A surface crowded with charges of both signs poses a difficult chemical problem. Its polar groups are already well served by water, and a binder that covers them must offer replacement partners while finding what nonpolar surface it can. The target here, a DUF2000 domain-containing protein from Actinomycetes, presented such a site to an antibody Fv. All structures and binding effects described below were computed, and none was measured.

Target sequence: MLVVREGLEPASAVNAAVVVGLSLARRLSHPLGADGRDASGRTHAGLDPHPVPVLTAPAPRLRELHDRARAHEDLITVGFNEVARRARDYDDYLDALAATPADDVDYVALAVFGPRNRVTALTKRLPLHA

Starting antibody: VH: EVKLDETGGGLVQPGRPMKLSCVASGFIFEAAIMNWVRQSPEKGLEWVAQIRLKSQGYETYYSDSVKGRFTISRDDSKSSVYLQMNNLRAEDMGIYYCTSESDHDIYWGQGTLVTVSA VL: DVVMTQTPLSLPVSLGDQASISCRSSQSLLGKYRNNKLHWYLQKPGQSPKLLIYKASNRESGVPDRFSGSGSGTDFTLKISRVEAEDLGVYFCSQRGWDSDTFGGGTKLEIK

Folding the sequences together gives this model.
Amino acid sequence: MLVVREGLEPASAVNAAVVVGLSLARRLSHPLGADGRDASGRTHAGLDPHPVPVLTAPAPRLRELHDRARAHEDLITVGFNEVARRARDYDDYLDALAATPADDVDYVALAVFGPRNRVTALTKRLPLHA
Amino acid sequence: EVKLDETGGGLVQPGRPMKLSCVASGFIFEAAIMNWVRQSPEKGLEWVAQIRLKSQGYETYYSDSVKGRFTISRDDSKSSVYLQMNNLRAEDMGIYYCTSESDHDIYWGQGTLVTVSA
Amino acid sequence: DVVMTQTPLSLPVSLGDQASISCRSSQSLLGKYRNNKLHWYLQKPGQSPKLLIYKASNRESGVPDRFSGSGSGTDFTLKISRVEAEDLGVYFCSQRGWDSDTFGGGTKLEIK
């Protein structure tokens, strides 16, 4: 499940989705799908076979969702925050994040993986990304 | 190999505008934060302006000495960064470099000379 | 604002000598994760500055190992173990901020 902050420019939303997706993939134990071959015999890298719903939420709801998702040990939660998005480099991100209280962290995107019923309950009533 | 080519410098009278351009090649321009840095005998090296990536909203930052007078912009389709300089003053004189940074890699162009003279 | 002070302003040397250049910051440049936000540049005559050392002590690719950076916090040193003719020029330290850079006044390395 991916939840993206509403009102982002397309390039920012795509970047955030890639960032959380890469971090989430390193934390998942299940394999990707098999490599495929096209009609010309070229090999295509295997993909995640599971659907990834993409929802939107305003910034206060993203923080709420992040905090609720973190409380569940059976969920893997990855957030991409505004400190990271705006940082000049990763060292600057880490330093600035260390100076940011949890209640002041704003999220750009949130990826959550876990039991379907748990994830659905957390994201109930969120709209699909347009 | 990385190449940054500044153009647009020259002689300008105080109070008048000038626009600098920088064309980049040899790296992924869309992944680089771009800056303008100027050099004069009196003040040495002085950072002027920065523009972030498209995914960062193209956020811009300016030194206090140029804020309100200078505008940095970029055109990723042309691998180019620009500096619009309005109301030029004697203290703006110097060699203007564009710089690129991606991770720890930092590259400088050869510079373009801006002379401000009555 | 961060102020960067370099000493000496001019450093005359003979080829083969060791050279040492100091940079002092008005504020600590040490990040929470122990990385110092200080870079060293060389500007050879007629050229633009080129990065030598990033984060106080890391050599940029292609920089000879006779260059070394050291220091932490507010006091930094660039050393050249055996000066060669190609090392002559002006050395700048810089502080790397969130959105800006601040440069030292430069140290001219020149032949006696």
């Amino acid at each position: 499940m991916l939840v993206v902050r509403e009102g982002l420019e397309p390039a920012s939303a795509v970047n955030a989705a890639v960032v959380v997706g890469l971090s989430l993939a390193r934390r998942l134990s299940h394999p990707l799908g098999a490599d495929g071959r096209d009609a010309s015999g070229r090999t295509h890298a295997g993909l995640d076979p599971h659907p990834v719903p993409v929802l939107t939420a305003p910034a206060p709801r993203l923080r709420e969702l992040h905090d609720r998702a973190r409380a569940h040990e059976d969920l893997i939660t990855v957030g991409f925050n505004e400190v990271a998005r705006r940082a000049r480099d990763y060292d600057d991100y880490l330093d600035a994040l260390a100076a940011t209280p949890a209640d002041d962290v704003d999220y750009v995107a949130l990826a959550v993986f876990g039991p379907r019923n748990r994830v659905t309950a957390l994201t109930k009533r969120l709209p699909l990304h347009a | 190999e990385v190449k940054l080519d500044e153009t647009g410098g020259g002689l300008v009278q105080p109070g008048r505008p000038m626009k600098l351009s920088c064309v980049a090649s040899g790296f992924i321009f869309e992944a680089a934060i771009m800056n303008w840095v100027r050099q004069s005998p009196e003040k040495g090296l002085e950072w002027v302006a920065q523009i972030r990536l498209k995914s960062q909203g193209y956020e811009t930052y300016y030194s206090d000495s140029v804020k309100g007078r200078f505008t940095i912009s970029r055109d990723d389709s042309k691998s180019s960064v620009y500096l619009q300089m309005n109301n030029l003053r004697a203290e703006d004189m110097g060699i203007y470099y564009c710089t690129s940074e991606s991770d720890h890699d930092i590259y400088w162009g050869q510079g373009t000379l801006v002379t401000v003279s009555a | 604002d961060v102020v960067m002070t370099q000493t000496p302003l001019s450093l005359p040397v003979s080829l083969g000598d060791q050279a040492s250049i100091s940079c002092r910051s008005s504020q600590s440049l040490l990040g929470k994760y122990r990385n110092n936000k200080l870079h060293w540049y060389l500007q050879k005559p007629g050229q633009s500055p080129k990065l030598l050392i990033y984060k106080a002590s890391n050599r940029e690719s292609g920089v000879p190992d006779r260059f070394s950076g050291s220091g932490s916090g507010t006091d930094f040193t660039l050393k050249i173990s055996r000066v060669e003719a190609e090392d002559l020029g002006v050395y700048f330290c810089s502080q790397r901020g969130w959105d800006s850079d601040t440069f030292g006044g430069g140290t001219k390395l020149e032949i006696k």

Residues are numbered sequentially along each chain, without an antibody numbering scheme. The site ran from the target's Arg85 and Arg86, through a short loop containing Arg88 and Asp89, into a helix bearing Asp91, Asp92, Leu94 and Asp95. Ala11, Ser12 and Asn15 lay on another helix nearby. Heavy-chain CDR-H2 faced this second helix and the arginines, light-chain CDR-L1 faced the acidic helix, and both chains met at Arg88. Each candidate was compared with the parent sequence, meaning the best design up to that point.

## Candidate 1

With heavy-chain R52D, predicted binding was much weaker, and the parent sequence was kept. Heavy-chain Arg52 had hydrogen-bonded to the backbone of target Arg86 and packed against target Arg88. The aspartate variant could not be docked with confidence, so its contacts were unknown. An acid might seem attractive beside arginines, but aspartate is short and cannot donate a hydrogen bond to a backbone carbonyl. Reach and hydrogen bonding probably mattered more here than net charge.

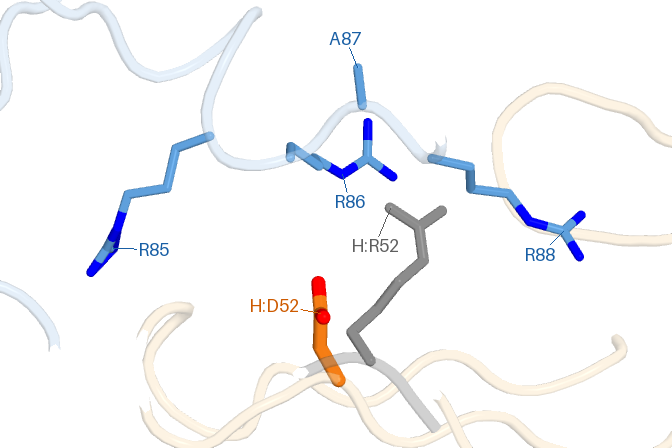
Heavy-chain R52D near target Arg85, Arg86, Ala87 and Arg88, with the old side chain in gray, the new one in orange and target residues in blue. In every panel, a dashed line is a polar contact in that particular model; some don't hold up in repeat predictions, and the text doesn't count them.

## Candidate 2

Heavy-chain S55R, combined with light-chain D99P+S100A, gave weaker predicted binding and was dropped. Heavy-chain Arg55 kept the serine's backbone hydrogen bonds to target Ser12 and Arg85 and added packing on Ser12. Light-chain Pro99, like the aspartate before it, only grazed target Arg88, while light-chain Ala100 lost the serine's backbone bond to that residue.

Elsewhere, heavy-chain Tyr61 gained a hydrogen bond to target Arg86, but heavy-chain Lys54 left target Ala11 and light-chain Trp98 left target Ala87. Proline may have distorted CDR-L3, or the added positive charge may have been unwelcome near Arg85. These causes could not be separated.

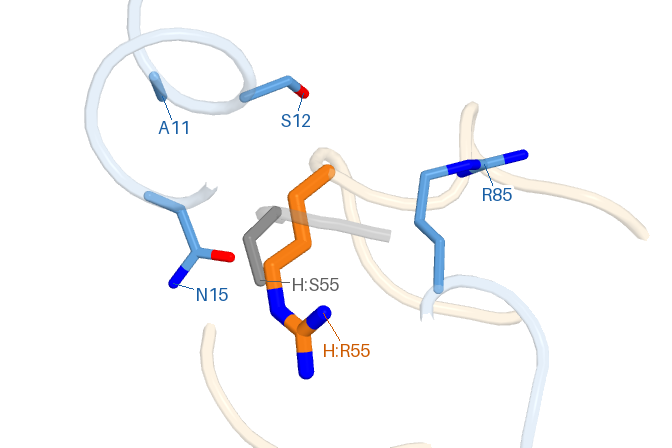
Heavy-chain S55R with target Ala11, Ser12, Asn15 and Arg85.

## Candidate 3

Heavy-chain R52L together with light-chain R96E+D101N made predicted binding far weaker, leaving the parent sequence in place. No reliable arrangement of the complex emerged. All the original residues had contacted target Arg88: heavy-chain Arg52 by packing, light-chain Asp101 through a salt bridge, and light-chain Arg96 by packing despite their like charges. Arg96 had also formed salt bridges with target Asp89 and Asp92, so a glutamate there would probably have exchanged one repulsion for others. No single change could be blamed, although this result again accompanied the removal of heavy-chain Arg52.

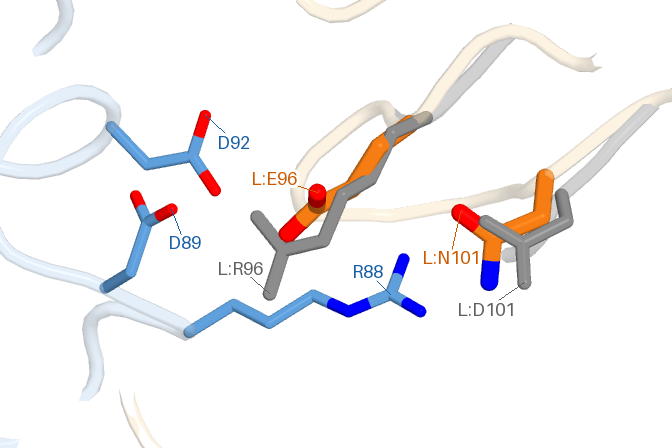
Light-chain R96E+D101N, laid onto the earlier design's pose, with target Arg88, Asp89 and Asp92.

## Candidate 4

Light-chain Y33K left predicted binding about the same and was not adopted. Tyrosine had packed against target Leu94, and lysine did likewise. Lysine carries its charge at the end of a hydrocarbon chain, which could plausibly stand in for the ring at this contact. It found no salt bridge among the nearby aspartates.

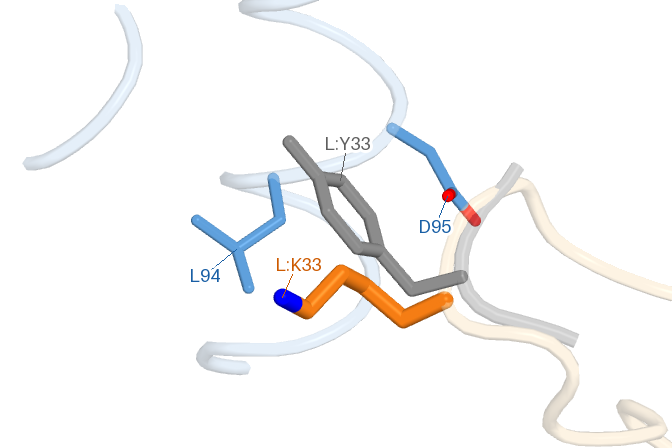
Light-chain Y33K with target Leu94 and Asp95.

## Candidate 5

Predicted binding was stronger with heavy-chain S55Y, which became part of the parent sequence. Tyrosine preserved the backbone hydrogen bonds to target Ser12 and Arg85 and the packing on Asn15, and it also packed against Arg85. An aromatic ring can lie along an arginine side chain without bringing a competing positive charge, which may explain the gain. The improvement came even though light-chain Arg96 lost its salt bridge to target Asp89.

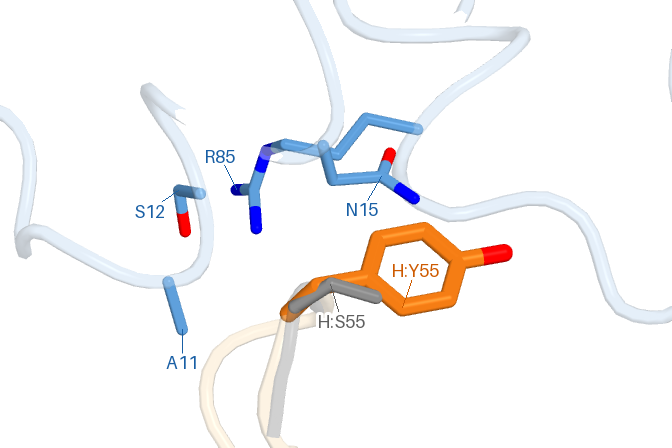
Heavy-chain S55Y with target Ala11, Ser12, Asn15 and Arg85.

## Candidate 6

Light-chain G31S+Y33L+D99S strengthened predicted binding, and the whole set was carried forward. In CDR-L1, Gly31 had only brushed target Asp95, whereas Ser31 packed on and hydrogen-bonded to target Asp91. Leu33 kept the tyrosine's contact with target Leu94 and extended it to Tyr90 and Asp91. Neighboring light-chain Lys32 gained packing on target Leu94 and Asp95.

In CDR-L3, Ser99 made a backbone hydrogen bond to target Arg88, which the aspartate had hardly reached. Both loops seemed to fit the target more closely, but the credit belonged to the combination.

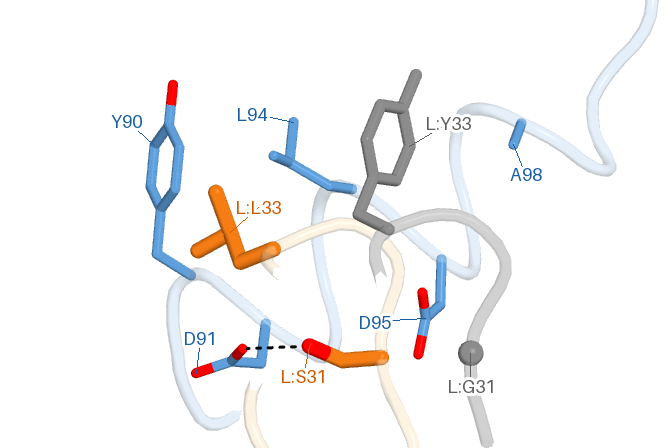
Light-chain Y33L+G31S with target Tyr90, Asp91, Leu94, Asp95 and Ala98.

## Candidate 7

Light-chain R34G made no appreciable difference to predicted binding, so the parent sequence stood. Neither arginine nor glycine held a lasting contact with the target. Nearby, light-chain Lys32 gained packing on target Ala98 while light-chain Leu33 lost it on target Tyr90, suggesting a small adjustment of the loop with little net effect.

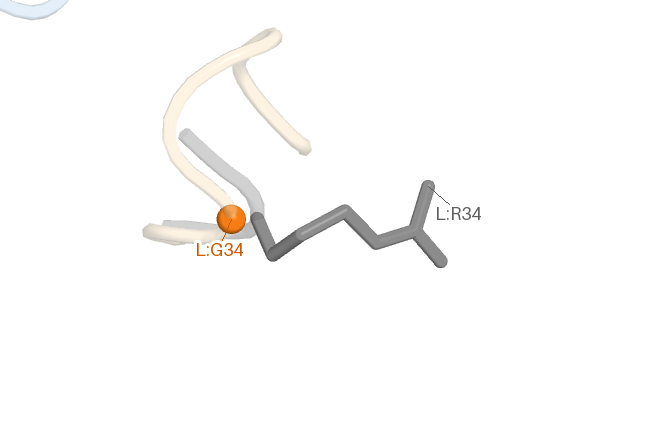
Light-chain R34G, with no target residue close enough to be drawn.

## Candidate 8

After light-chain K32V, predicted binding was essentially unchanged, and the lysine stayed. Valine reproduced the packing on target Leu94 and Asp95 and the backbone hydrogen bond to Asp95. A lysine beside an aspartate invites the assumption of a salt bridge, but this one had apparently contributed through its backbone and carbon atoms, which valine could also supply.

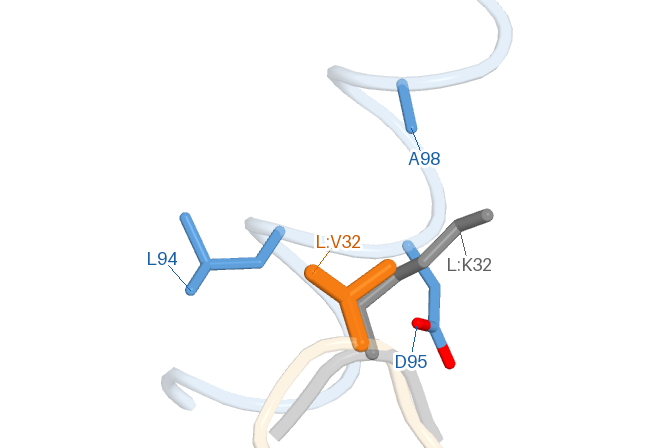
Light-chain K32V with target Leu94, Asp95 and Ala98.

## Candidate 9

Heavy-chain D103E produced similar predicted binding and was set aside. This CDR-H3 position had no persistent target contact with either acid. Lengthening the side chain by a methylene group kept the charge and brought no partner within reach.

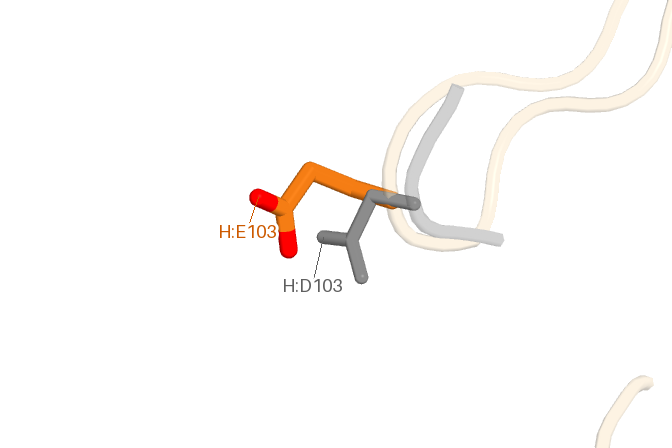
Heavy-chain D103E, with no target residue near enough to be shown.

## Candidate 10

With heavy-chain E101Y, predicted binding became much weaker, and the glutamate was retained. Its salt bridge to target Arg88 gave way to tyrosine packing on Arg88 and a hydrogen bond to target Asp89. Light-chain Ser99 and Ser100 lost their backbone bonds to Arg88, and heavy-chain Arg52 now had its positive charge close to that of Arg88.

Light-chain Trp98 gained a backbone bond to Arg88 and light-chain Lys37 gained packing on target Asp91, but these evidently did not compensate. The glutamate probably both positioned Arg88 and offset its charge among the binder's own arginines. An aromatic ring had suited Arg85, yet here it could not replace an acid.

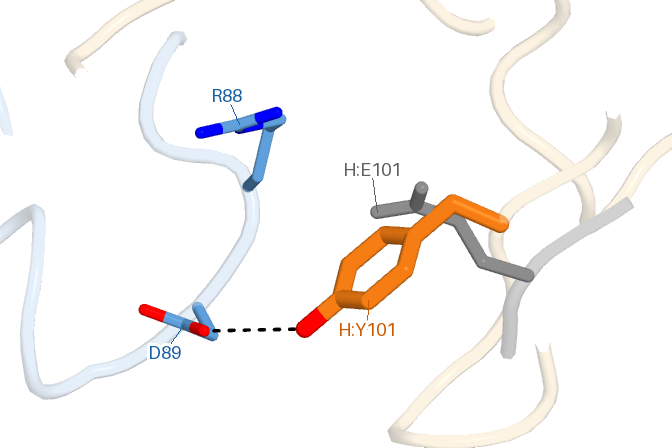
Heavy-chain E101Y with target Arg88 and Asp89.

## Candidate 11

Heavy-chain E30G was roughly neutral for predicted binding and was not kept. This CDR-H1 residue made no stable contact with the target before or after the change. Unlike heavy-chain Glu101, the glutamate had no partner across the interface, which probably explains why it was dispensable.

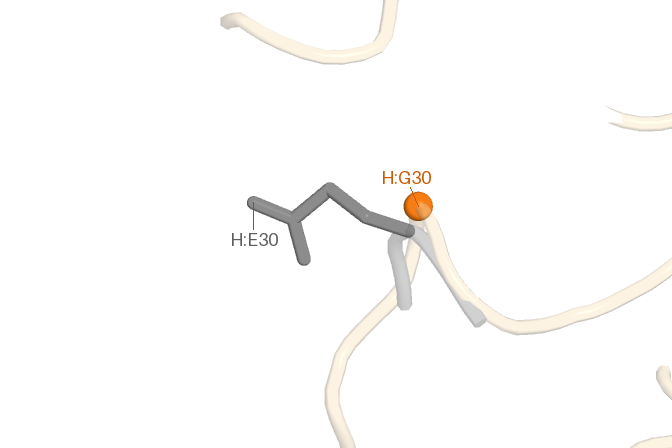
Heavy-chain E30G, with no target residue within drawing distance.

## Candidate 12

Heavy-chain K54I with light-chain N35K+K55Y weakened predicted binding, and the parent sequence remained. Heavy-chain Ile54 still packed on target Ala11 and gained a backbone bond to target Ser12, but heavy-chain Tyr55 lost its own bond to Ser12 and its packing on target Arg85.

In the light chain, Asn35 had hydrogen-bonded to target Asp91 and Lys55 had formed a salt bridge with it. The new Lys35 scarcely reached Asp91, and light-chain Tyr55 only skimmed target Asp89. Depriving Asp91 of partners and disturbing heavy-chain Tyr55 were both plausible causes.

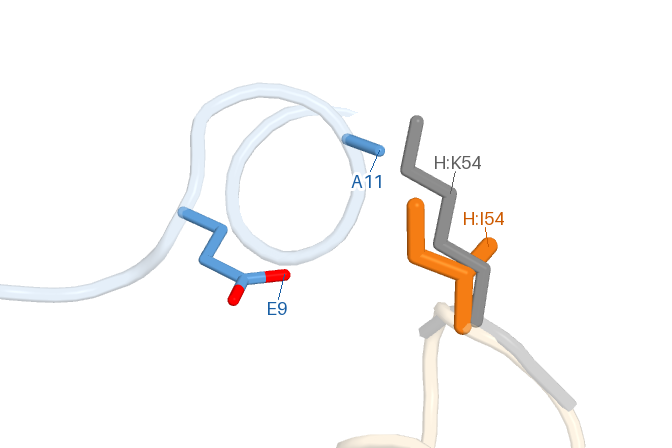
Heavy-chain K54I with target Glu9 and Ala11.

## Candidate 13

Predicted binding held about level with heavy-chain K54E+S102Y+H104N, and none of these changes was adopted. Glu54 packed on target Ala11 as lysine had, suggesting that this contact cared little about the sign of the charge. Heavy-chain positions 102 and 104 formed no steady target contacts with either their old or new residues.

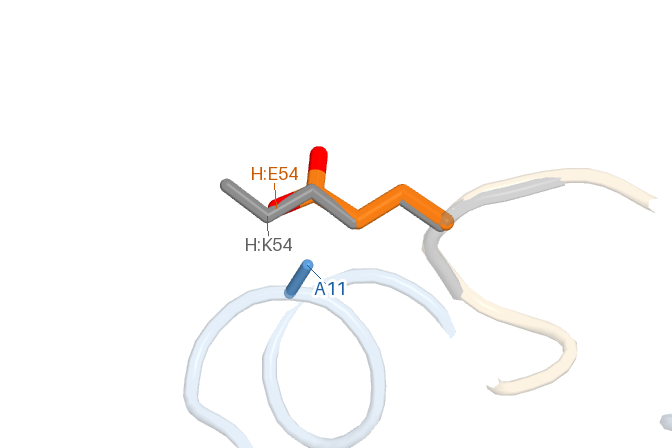
Heavy-chain K54E with target Ala11.

## Candidate 14

Light-chain N35S+K37R+G97Y yielded comparable predicted binding and did not replace the parent sequence. Ser35 largely lost the asparagine's contact with target Asp91. Arg37 preserved the lysine's salt bridges to target Asp92 and Asp95 and added a hydrogen bond to the Asp91 backbone. Tyr97 packed on Asp92 but gave up the glycine's backbone bond to target Arg88.

Light-chain Ser100 also lost its bond to Arg88, while light-chain Trp98 gained a backbone bond to Asp92 and light-chain Lys32 packed on target Ala98. Gains and losses may have balanced.

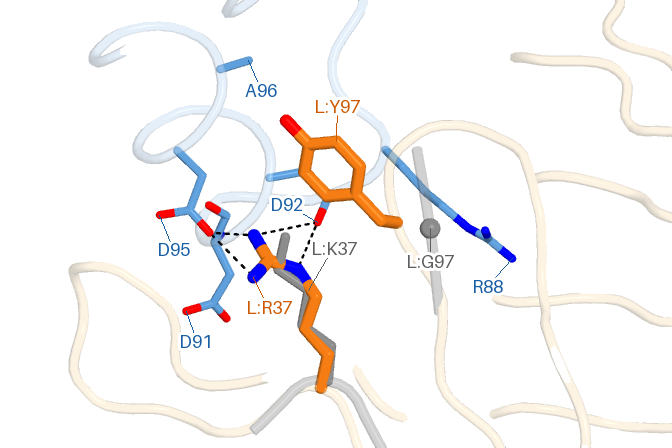
Light-chain K37R+G97Y with target Arg88, Asp91, Asp92, Asp95 and Ala96.

## Candidate 15

Heavy-chain Y55S plus light-chain S31G+S99D resulted in far weaker predicted binding and was discarded. Heavy-chain Ser55 kept the backbone bonds but lost the packing that tyrosine had by then made on target Ala11 and Arg85. Light-chain Gly31 no longer engaged target Asp91, and light-chain Asp99 lost the backbone bond to target Arg88. Heavy-chain Glu59 gained packing on target Arg86, which was evidently little compensation. These reversions left only light-chain Y33L from the adopted changes, so the leucine alone could not sustain the improvement.

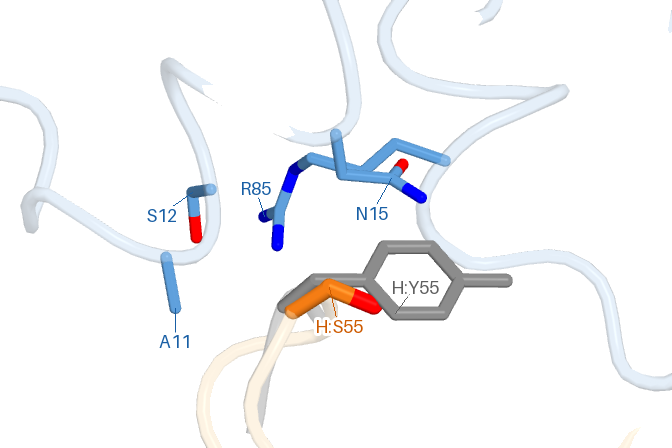
Heavy-chain Y55S with target Ala11, Ser12, Asn15 and Arg85.

## The resulting design

The best design overall was candidate 6, carrying heavy-chain S55Y and light-chain G31S+Y33L+D99S. Its predicted binding was stronger than that of the starting antibody, and its interface was modelled with moderate confidence.

Final antibody: VH: EVKLDETGGGLVQPGRPMKLSCVASGFIFEAAIMNWVRQSPEKGLEWVAQIRLKYQGYETYYSDSVKGRFTISRDDSKSSVYLQMNNLRAEDMGIYYCTSESDHDIYWGQGTLVTVSA VL: DVVMTQTPLSLPVSLGDQASISCRSSQSLLSKLRNNKLHWYLQKPGQSPKLLIYKASNRESGVPDRFSGSGSGTDFTLKISRVEAEDLGVYFCSQRGWSSDTFGGGTKLEIK

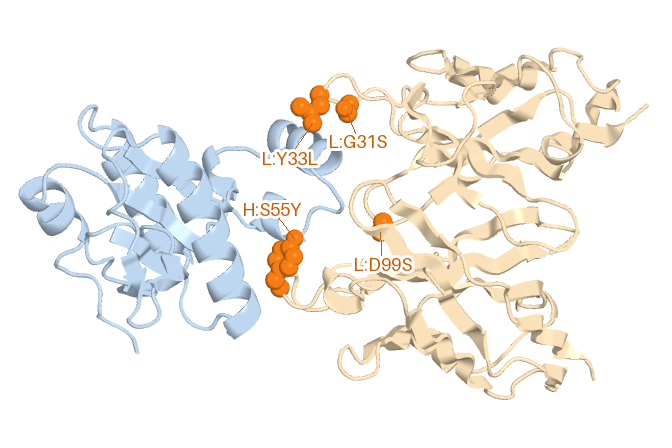
The whole final complex, with the target in pale blue, the binder in pale orange and side chains that differ from the start as orange spheres.

## What the target wanted

Around target Arg88, the predictions favored an acid at heavy-chain 101 and a long hydrogen-bond donor, arginine, at heavy-chain 52. Light-chain Arg96, Asp101 and the CDR-L3 backbone completed this network, although those side chains were never changed alone. Beside target Arg85, the predictions favored tyrosine at heavy-chain 55, the only improvement isolated by a single change.

Along the acidic helix, the favored design placed positive charges at light-chain 37 and 55, small polar side chains at light-chain 31 and 35, and hydrocarbon surface at light-chain 32 and 33 against target Leu94. Light-chain Ser31, Leu33 and Ser99 were supported as a group. Changes at positions without target contacts made little difference.

The predictions argued against replacing heavy-chain Arg52 or Glu101 and, less directly, against stripping partners from target Asp91. Above all, they discouraged choosing a residue by nearby charge alone, without asking which bond the existing one made.